# Shaping a nanobody against a plant cyclin-like domain

The target was a cyclin-like domain-containing protein from flowering plants (Mesangiospermae), possibly just one domain of it. The binder was a 119-residue nanobody. Each chain is numbered sequentially, without an antibody numbering scheme.

Target sequence: MKILGEALKLCQPINSNSISVHRPRFCTLLQLNKSAQELAAHIGEVVINKCFCTRRNPISISAADIYLACQLEDKRKTQAEICKVTGLTEVTLCKVYKELQQCPP

Starting nanobody: QVQLVESGGGLVQAGGSLRLSCTASGRTHNLGFNAWFRQAPGKEREFLATVFWRIGFEYYMDSVKGRFTISRDKGKNTVYLQMDSLKPEDTAVYYCTALGDNLDPERYWGQGTQVTVSS

In silico complex, binder last:
């Protein structure tokens, strides 16, 4: 039992925890409602579980998840607004967002 | 350009079901996302549910989770919204939307279809 528990800790990806740490702060700074924040979190979980080919840092993934959530709910945030809050360049946001959309099923 | 046309709206009694259709025409190849919104009289447009087809992602707002289901017939370029256990509060004009898969995606809207749920 103890050995299995330690193995499970070693298998947990560090990126998923890092993504969840940054997202609430960014969502607060962007003045997003709880609905958009929950959608962004769900996108992040699905992306991590299905799209292991993405090697971007957690801040970049969080920014792209938030941008996608905003587009889906028609809450229209600009790339510049996301970048100002997250510290990304618009070029980087564009690349990460595109990579999210190309994850295999 | 993409055109979306909704159909299947109508009058139904509370507890009943309806199936809305949203048929896309034009250059539909890279529409990665579909979503449904509704707008009741005197209220703001409400996001209901979305699907990201490439990865099988589905998300439903709590107000419709468990009662509404998105599906599609890829061969007919048609997305469906199955609505079960309808309530008078579900009375609204329902809109389907689609998003392209680019960074600043074009969003396409249907004309809307009226759903009226009587008690």
């Amino acid at each position: 039992m103890k050995i299995l528990g330690e193995a499970l800790k070693l298998c947990q990806p560090i990126n998923s925890n890092s993504i969840s740490v940054h997202r609430p702060r960014f969502c607060t700074l962007l003045q997003l409602n709880k609905s958009a924040q929950e959608l962004a979190a769900h996108i992040g979980e699905v992306v991590i579980n299905k799209c292991f080919c993405t090697r971007r840092n957690p801040i970049s993934i969080s920014a792209a998840d938030i941008y996608l959530a905003c587009q889906l709910e028609d809450k229209r945030k600009t790339q510049a607004e996301i970048c100002k809050v997250t510290g990304l360049t618009e070029v980087t946001l564009c690349k990460v967002y595109k990579e999210l959309q190309q994850c295999p099923p | 350009q993409v055109q979306l046309v909704e159909s299947g709206g109508g009058l139904v009694q509370a507890g009943g079901s309806l199936r809305l259709s949203c048929t896309a025409s034009g250059r539909t190849h890279n529409l990665g996302f579909n979503a449904w919104f509704r707008q009741a009289p005197g209220k703001e447009r409400e996001f209901l549910a979305t699907v990201f087809w490439r990865i099988g992602f589905e998300y439903y707002m709590d107000s419709v989770k468990g009662r509404f289901t998105i599906s599609r017939d890829k061969g007919k370029n048609t997305v469906y919204l199955q609505m079960d256990s309808l309530k008078p509060e579900d009375t609204a004009v329902y809109y389907c939307t689609a998003l392209g898969d680019n960074l600043d995606p074009e969003r396409y809207w249907g004309q809307g279809t009226q759903v009226t749920v009587s008690s």

The site was mostly helical. It included the target's hydrophobic L39, V46, L68 and L72, acidic E73 and D74, and a stretch from L93 to the C-terminus. The nanobody met it with all three CDR loops and part of its framework.

Every structure and binding outcome here was computed, not measured. Each design added mutations to the current lead, the best nanobody up to that point, which was initially the starting sequence.

## Design 1

F33Y, E58D, L99T and L103P together brought a predicted decline in affinity from the current lead. Binder L99 had rested against target Q71 and L72, whereas the smaller threonine made no lasting contact. Tyrosine 33 kept target L72 but lost L68 and Q101, and proline 103 exchanged target Q79 for K98. Thinner packing may explain the decline, though no mutation was isolated.

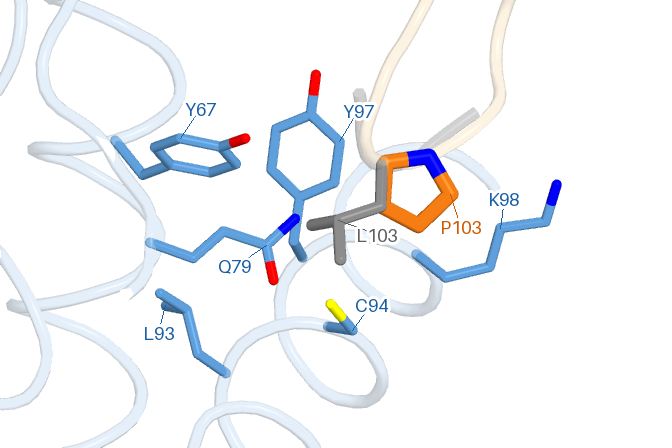
L103P near target Y67, C94, Y97 and K98, with the old side chain gray, the new one orange and target residues blue. The close-ups each come from a single predicted structure, whose polar contacts are dashed; the text goes by what most predictions agree on, which may be fewer bonds.

## Design 2

According to the prediction, the R54N, I55Y, F57V and N102G variant bound about as well as the current lead. Binder position 54 lost its hydrogen bond to the target Q101 backbone, and position 57 left target L39, H42, I43 and V46. The pose shifted, however, and binder Y59 picked up target I43 and V46, perhaps compensating.

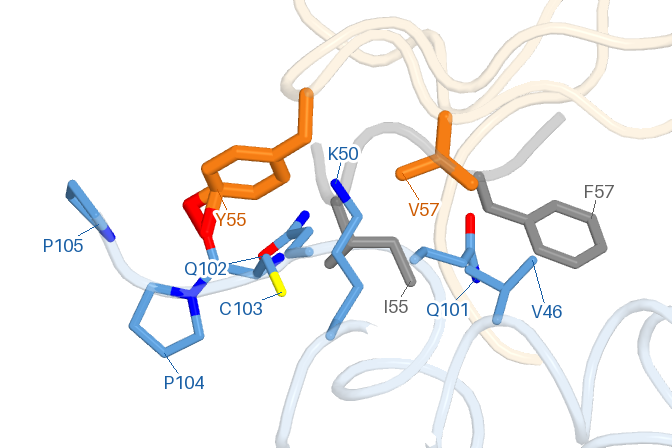
I55Y and F57V near target V46, K50 and Q102, with the old binder laid onto the new pose.

## Design 3

With F33L, I55V, L103V and R107L, the nanobody was expected to bind far less readily. No reliable pose emerged. Binder R107 had formed a salt bridge with target D74 and hydrogen bonds to the backbone of Q71 and L72. Leucine can do neither, making it a plausible but unproven cause.

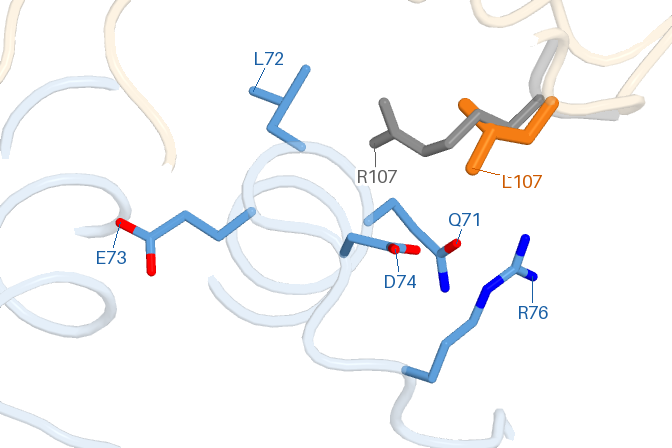
R107L near target Q71, L72 and D74, with the variant laid onto the earlier pose.

## Design 4

F57Y, Y59L, L99F and R107K made the nanobody inferior to the current lead in predicted binding. Lysine 107 kept the salt bridge to target D74, but lost arginine's backbone hydrogen bonds and sat near the positive target R76. Phenylalanine 99 only grazed target Q71. In the shifted pose, binder framework residues F37 and F47 left target E73.

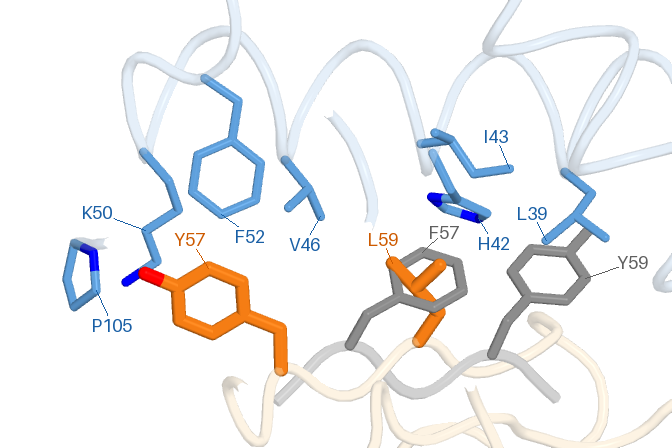
F57Y and Y59L near target L39, H42, I43, V46 and K50.

## Design 5

For G56L, G100A, D101S and D104S, predicted binding stayed about level with the current lead. Binder position 101 lost its backbone hydrogen bond to target Q101, while the other positions had little contact before or after. Neither CDR3 aspartate seemed essential.

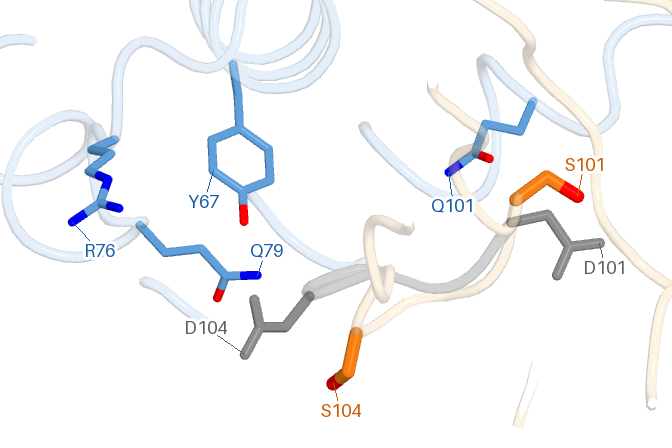
D101S and D104S near target Y67, R76, Q79 and Q101.

## Design 6

T50E alone caused a steep decline in predicted affinity. Binder T50, in CDR2, had packed against target L72, and the variant could not be placed with confidence. Glutamate is longer and charged, and probably fitted poorly beside that leucine.

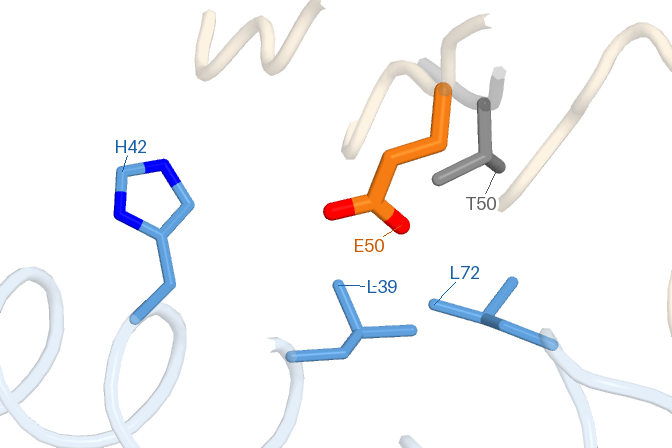
T50E near target L39, H42 and L72.

## Design 7

The L103Y variant was predicted to bind much like the current lead. Binder L103 had packed against target Q79, C94 and Y97. Tyrosine instead lay against target K98 and hydrogen-bonded to it, while binder N102 took up target Y97 and K98. The new contacts apparently offset the old.

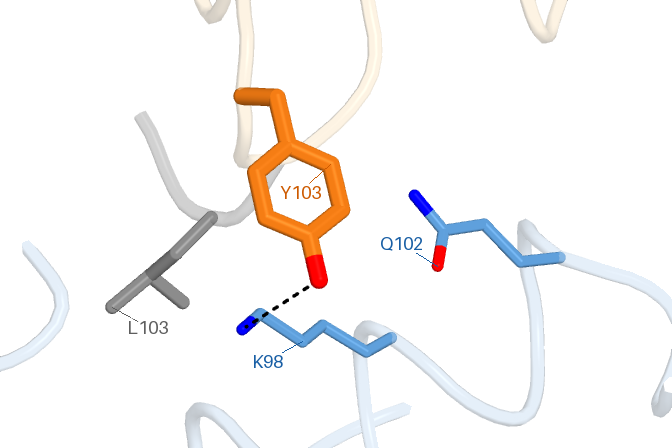
L103Y near target K98 and Q102, with the old binder laid onto the new pose.

## Design 8

Carrying R54G, G56F, G100P and R107Y, the nanobody bound far less readily in the model. No credible complex was found. Tyrosine 107 removed the charge that had paired with target D74, and proline 100 may have distorted CDR3, but these effects could not be separated.

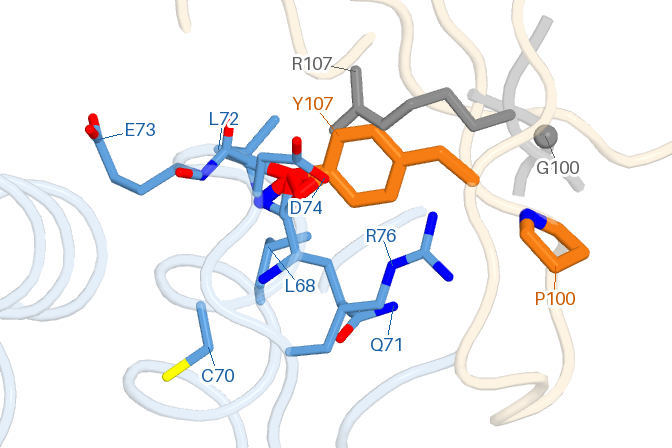
R107Y and G100P near target L68, Q71, L72 and D74.

## Design 9

D101P left the nanobody on par with the current lead in predicted binding. The backbone hydrogen bond to target Q101 disappeared, and proline only brushed target Y97 and Q101. As in design 5, that bond seemed dispensable.

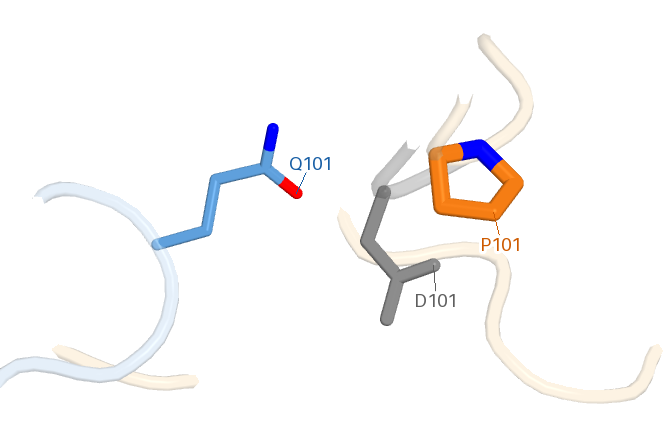
D101P beside target Q101.

## Design 10

For G56S, computed binding remained essentially unchanged. Binder G56 had no stable contact, and serine only skimmed target K50, suggesting a peripheral position. Elsewhere, binder L103 traded packing against target Y97 for a backbone hydrogen bond to Q79.

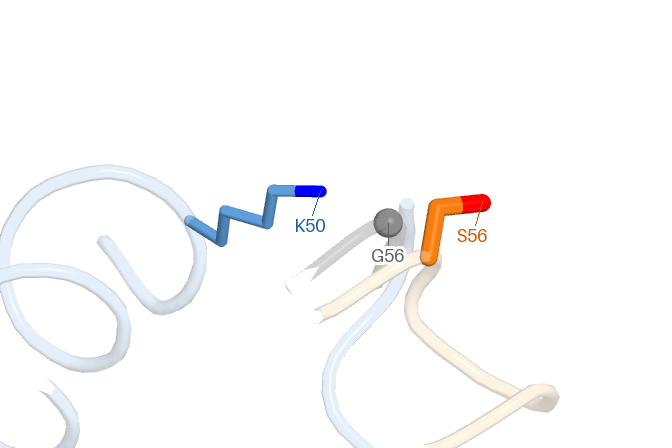
G56S beside target K50.

## Design 11

N102G produced no real departure from the current lead's predicted affinity. The asparagine had lightly touched target Y97 and Q101, and glycine still grazed Y97. There was probably little to lose by removing this side chain.

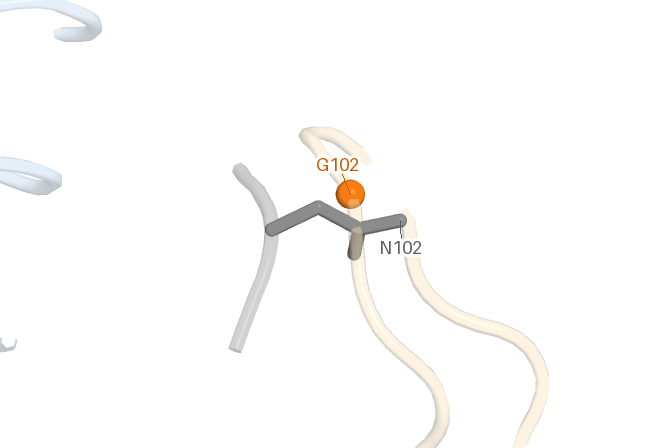
N102G, with no target residue close enough to be drawn.

## Design 12

According to the prediction, the L99F variant bound worse than the current lead. Phenylalanine still packed against target Q71 and L72, but binder F37 lost target E73 and D74, and binder F47 lost E73. The same losses had accompanied L99F in design 4, suggesting that the bulkier ring pushed the framework away.

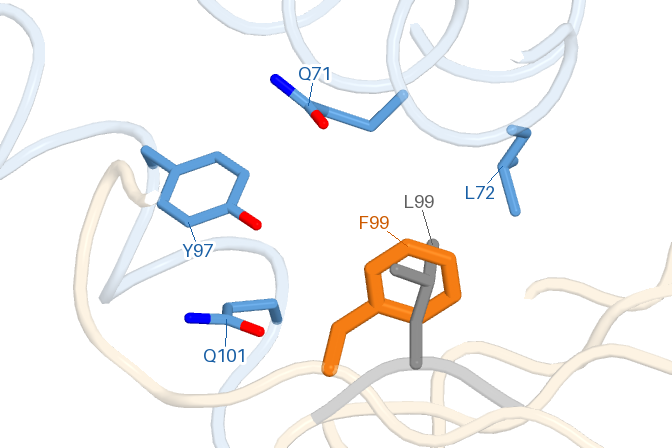
L99F near target Q71, L72, Y97 and Q101.

## Design 13

With T50K, R54K, I55T and R107Y, the nanobody was predicted to bind far less readily. It had no dependable pose. The design put a long, charged residue where threonine had met target L72, and removed a positive partner of target D74. Either might have been enough.

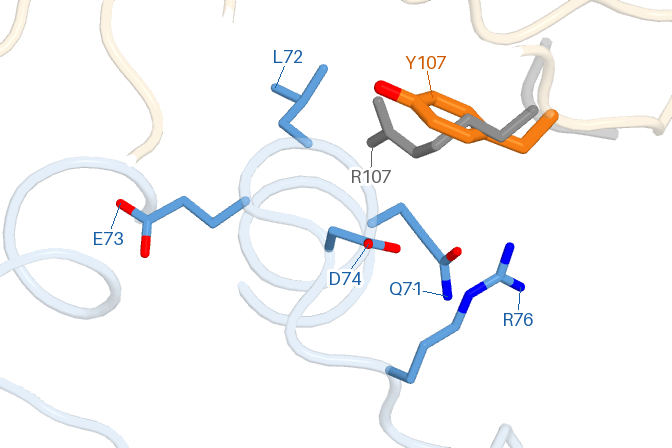
R107Y near target Q71, L72 and D74, with the variant laid onto the earlier pose.

## Design 14

In modelled binding, L103V was on par with the current lead. Valine preserved the backbone hydrogen bond to target Y67 and the packing against Q79, C94 and Y97, and added K98. A smaller hydrophobe evidently sufficed, so L103V alone was unlikely to explain design 3.

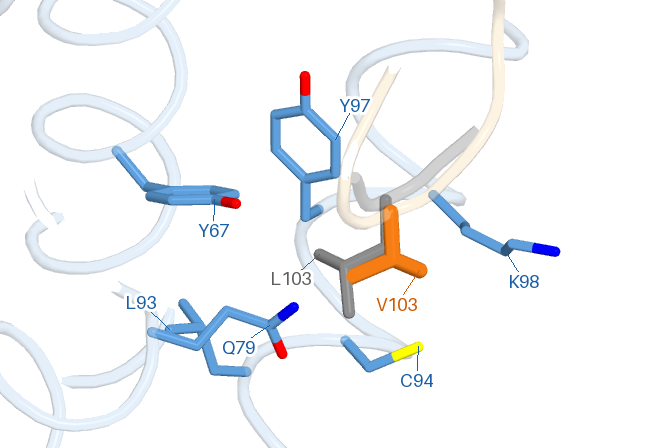
L103V near target Y67, Q79, C94, Y97 and K98.

## Design 15

For R54S, L103N, P105V and R107V, predicted binding deteriorated sharply from the current lead. The pose was too uncertain to read. Asparagine replaced a hydrophobe that had faced target C94 and Y97, and position 107 again lost its charge. That loss was shared with designs 3, 8 and 13, although never tested alone.

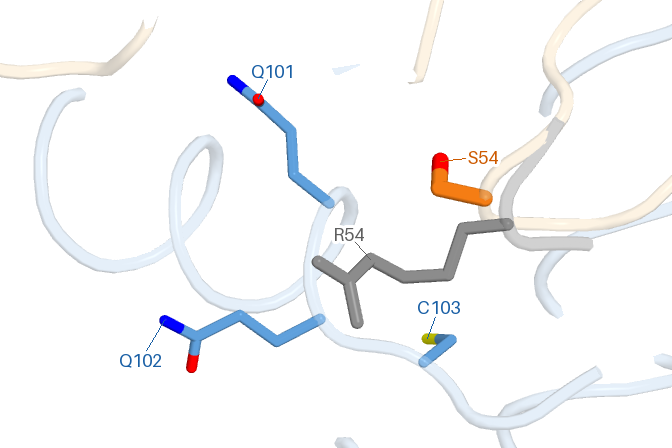
R54S near target Q101, Q102 and C103, with the variant laid onto the earlier pose.

## Design 16

T50I brought a large decline in predicted affinity. Isoleucine might seem a natural partner for target L72, yet no trustworthy pose resulted. Since both charged and hydrophobic replacements fared badly, threonine's small size or its hydroxyl probably mattered, perhaps to the nanobody's own structure.

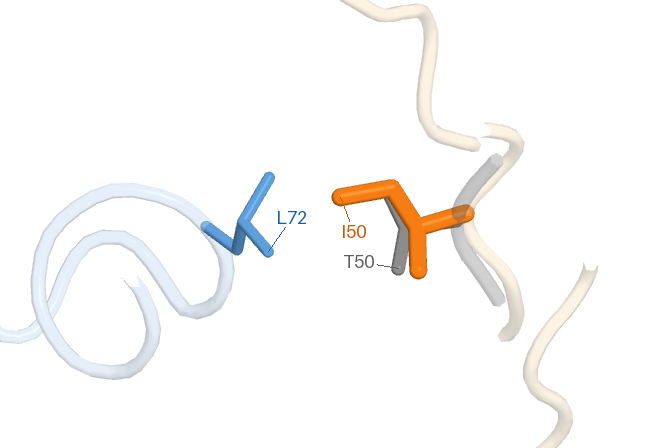
T50I beside target L72, with the variant laid onto the earlier pose.

## Design 17

The F33Y, I55Y, D104P and R107K variant was predicted to bind better than the current lead, and replaced it with all four mutations carried forward. Both tyrosines kept their predecessors' contacts, and lysine retained the salt bridge to target D74. Proline 104 still only grazed the target, but binder P105 now packed against target Y67 and Q71, possibly because CDR3 had stiffened. No single mutation could be credited, and F33Y and R107K had each appeared in designs with weaker predicted binding.

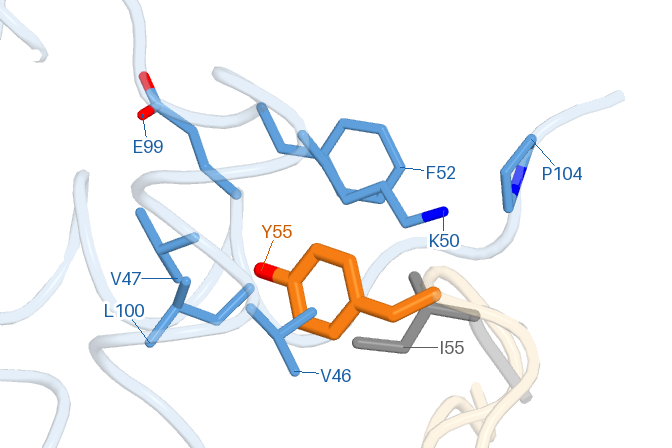
I55Y near target V46, V47, K50 and L100.

## Design 18

With Y33S, G100V, L103W and K107N, the nanobody was expected to bind less readily than the current lead. Serine 33 gave up the ring's packing against target L68, L72 and Q101, and asparagine 107 made backbone hydrogen bonds but no salt bridge. Tryptophan 103 kept leucine's contacts and added a hydrogen bond to target Q79. The pose shifted, and the losses apparently outweighed the gains.

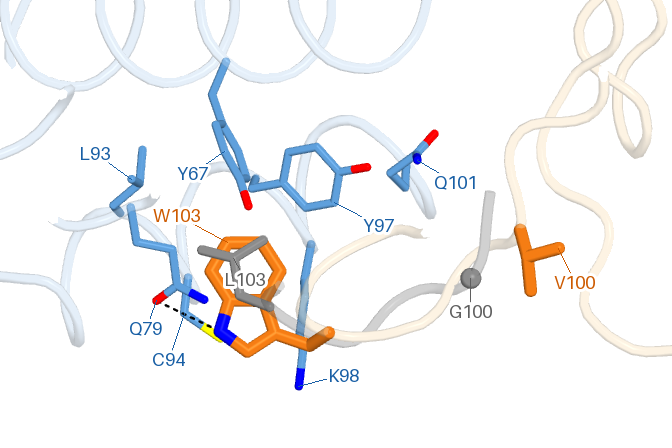
L103W and G100V near target Y67, Q79, Y97 and Q101.

## Design 19

F52H made the nanobody superior to the current lead in predicted binding, and was kept. In that lead, binder F52 had no persistent target contact. Histidine hydrogen-bonded to the backbone of target L100 and Q101 and packed against C103, while binder Y33 gained a backbone hydrogen bond to target Q101. A polar ring probably suited the exposed backbone at this helix end better than phenylalanine, which cannot donate such bonds.

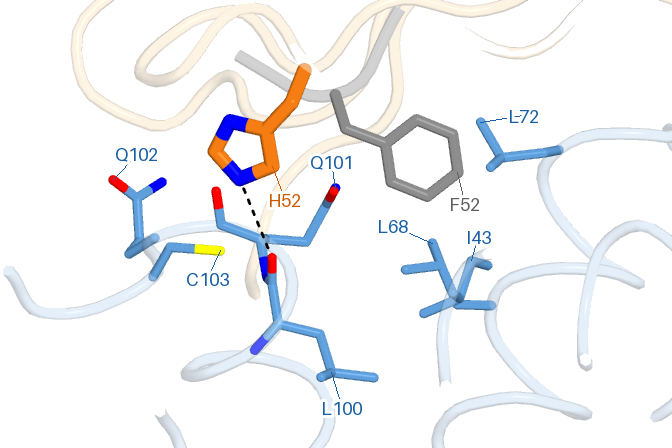
F52H near target L100, Q101, Q102 and C103.

## The final design

Design 19 was the best overall, carrying F33Y, F52H, I55Y, D104P and R107K. Its predicted binding was far better than that of the starting nanobody, although the modelled interface was only moderately confident.

Final nanobody: QVQLVESGGGLVQAGGSLRLSCTASGRTHNLGYNAWFRQAPGKEREFLATVHWRYGFEYYMDSVKGRFTISRDKGKNTVYLQMDSLKPEDTAVYYCTALGDNLPPEKYWGQGTQVTVSS

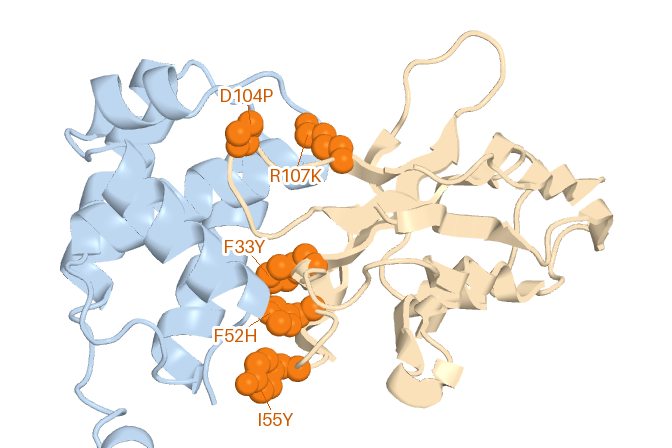
The final complex, with the target pale blue, the binder pale orange and side chains that differ from the start as orange spheres.

## What this target wants from a binder

The predictions favored hydrophobic cover around target L72, supplied by an aromatic residue at binder position 33, leucine at 99 and framework F47. Beside it, binder F37 lay against target E73 and D74, and binder R45 and a lysine or arginine at 107 paired with D74.

Near the target's C-terminus, the predictions favored histidine at binder position 52, hydrogen-bonding to the backbone of target L100 and Q101, with binder Y55 reaching target C103. Binder L103 covered the patch around target C94 and Y97, though valine or tyrosine was tolerated. Binder positions 56, 101 and 102 accepted substitutions in the starting background.

The changes to avoid were replacing binder T50 with a larger residue, enlarging L99 to phenylalanine and, on evidence from combined mutations only, removing the positive charge at 107.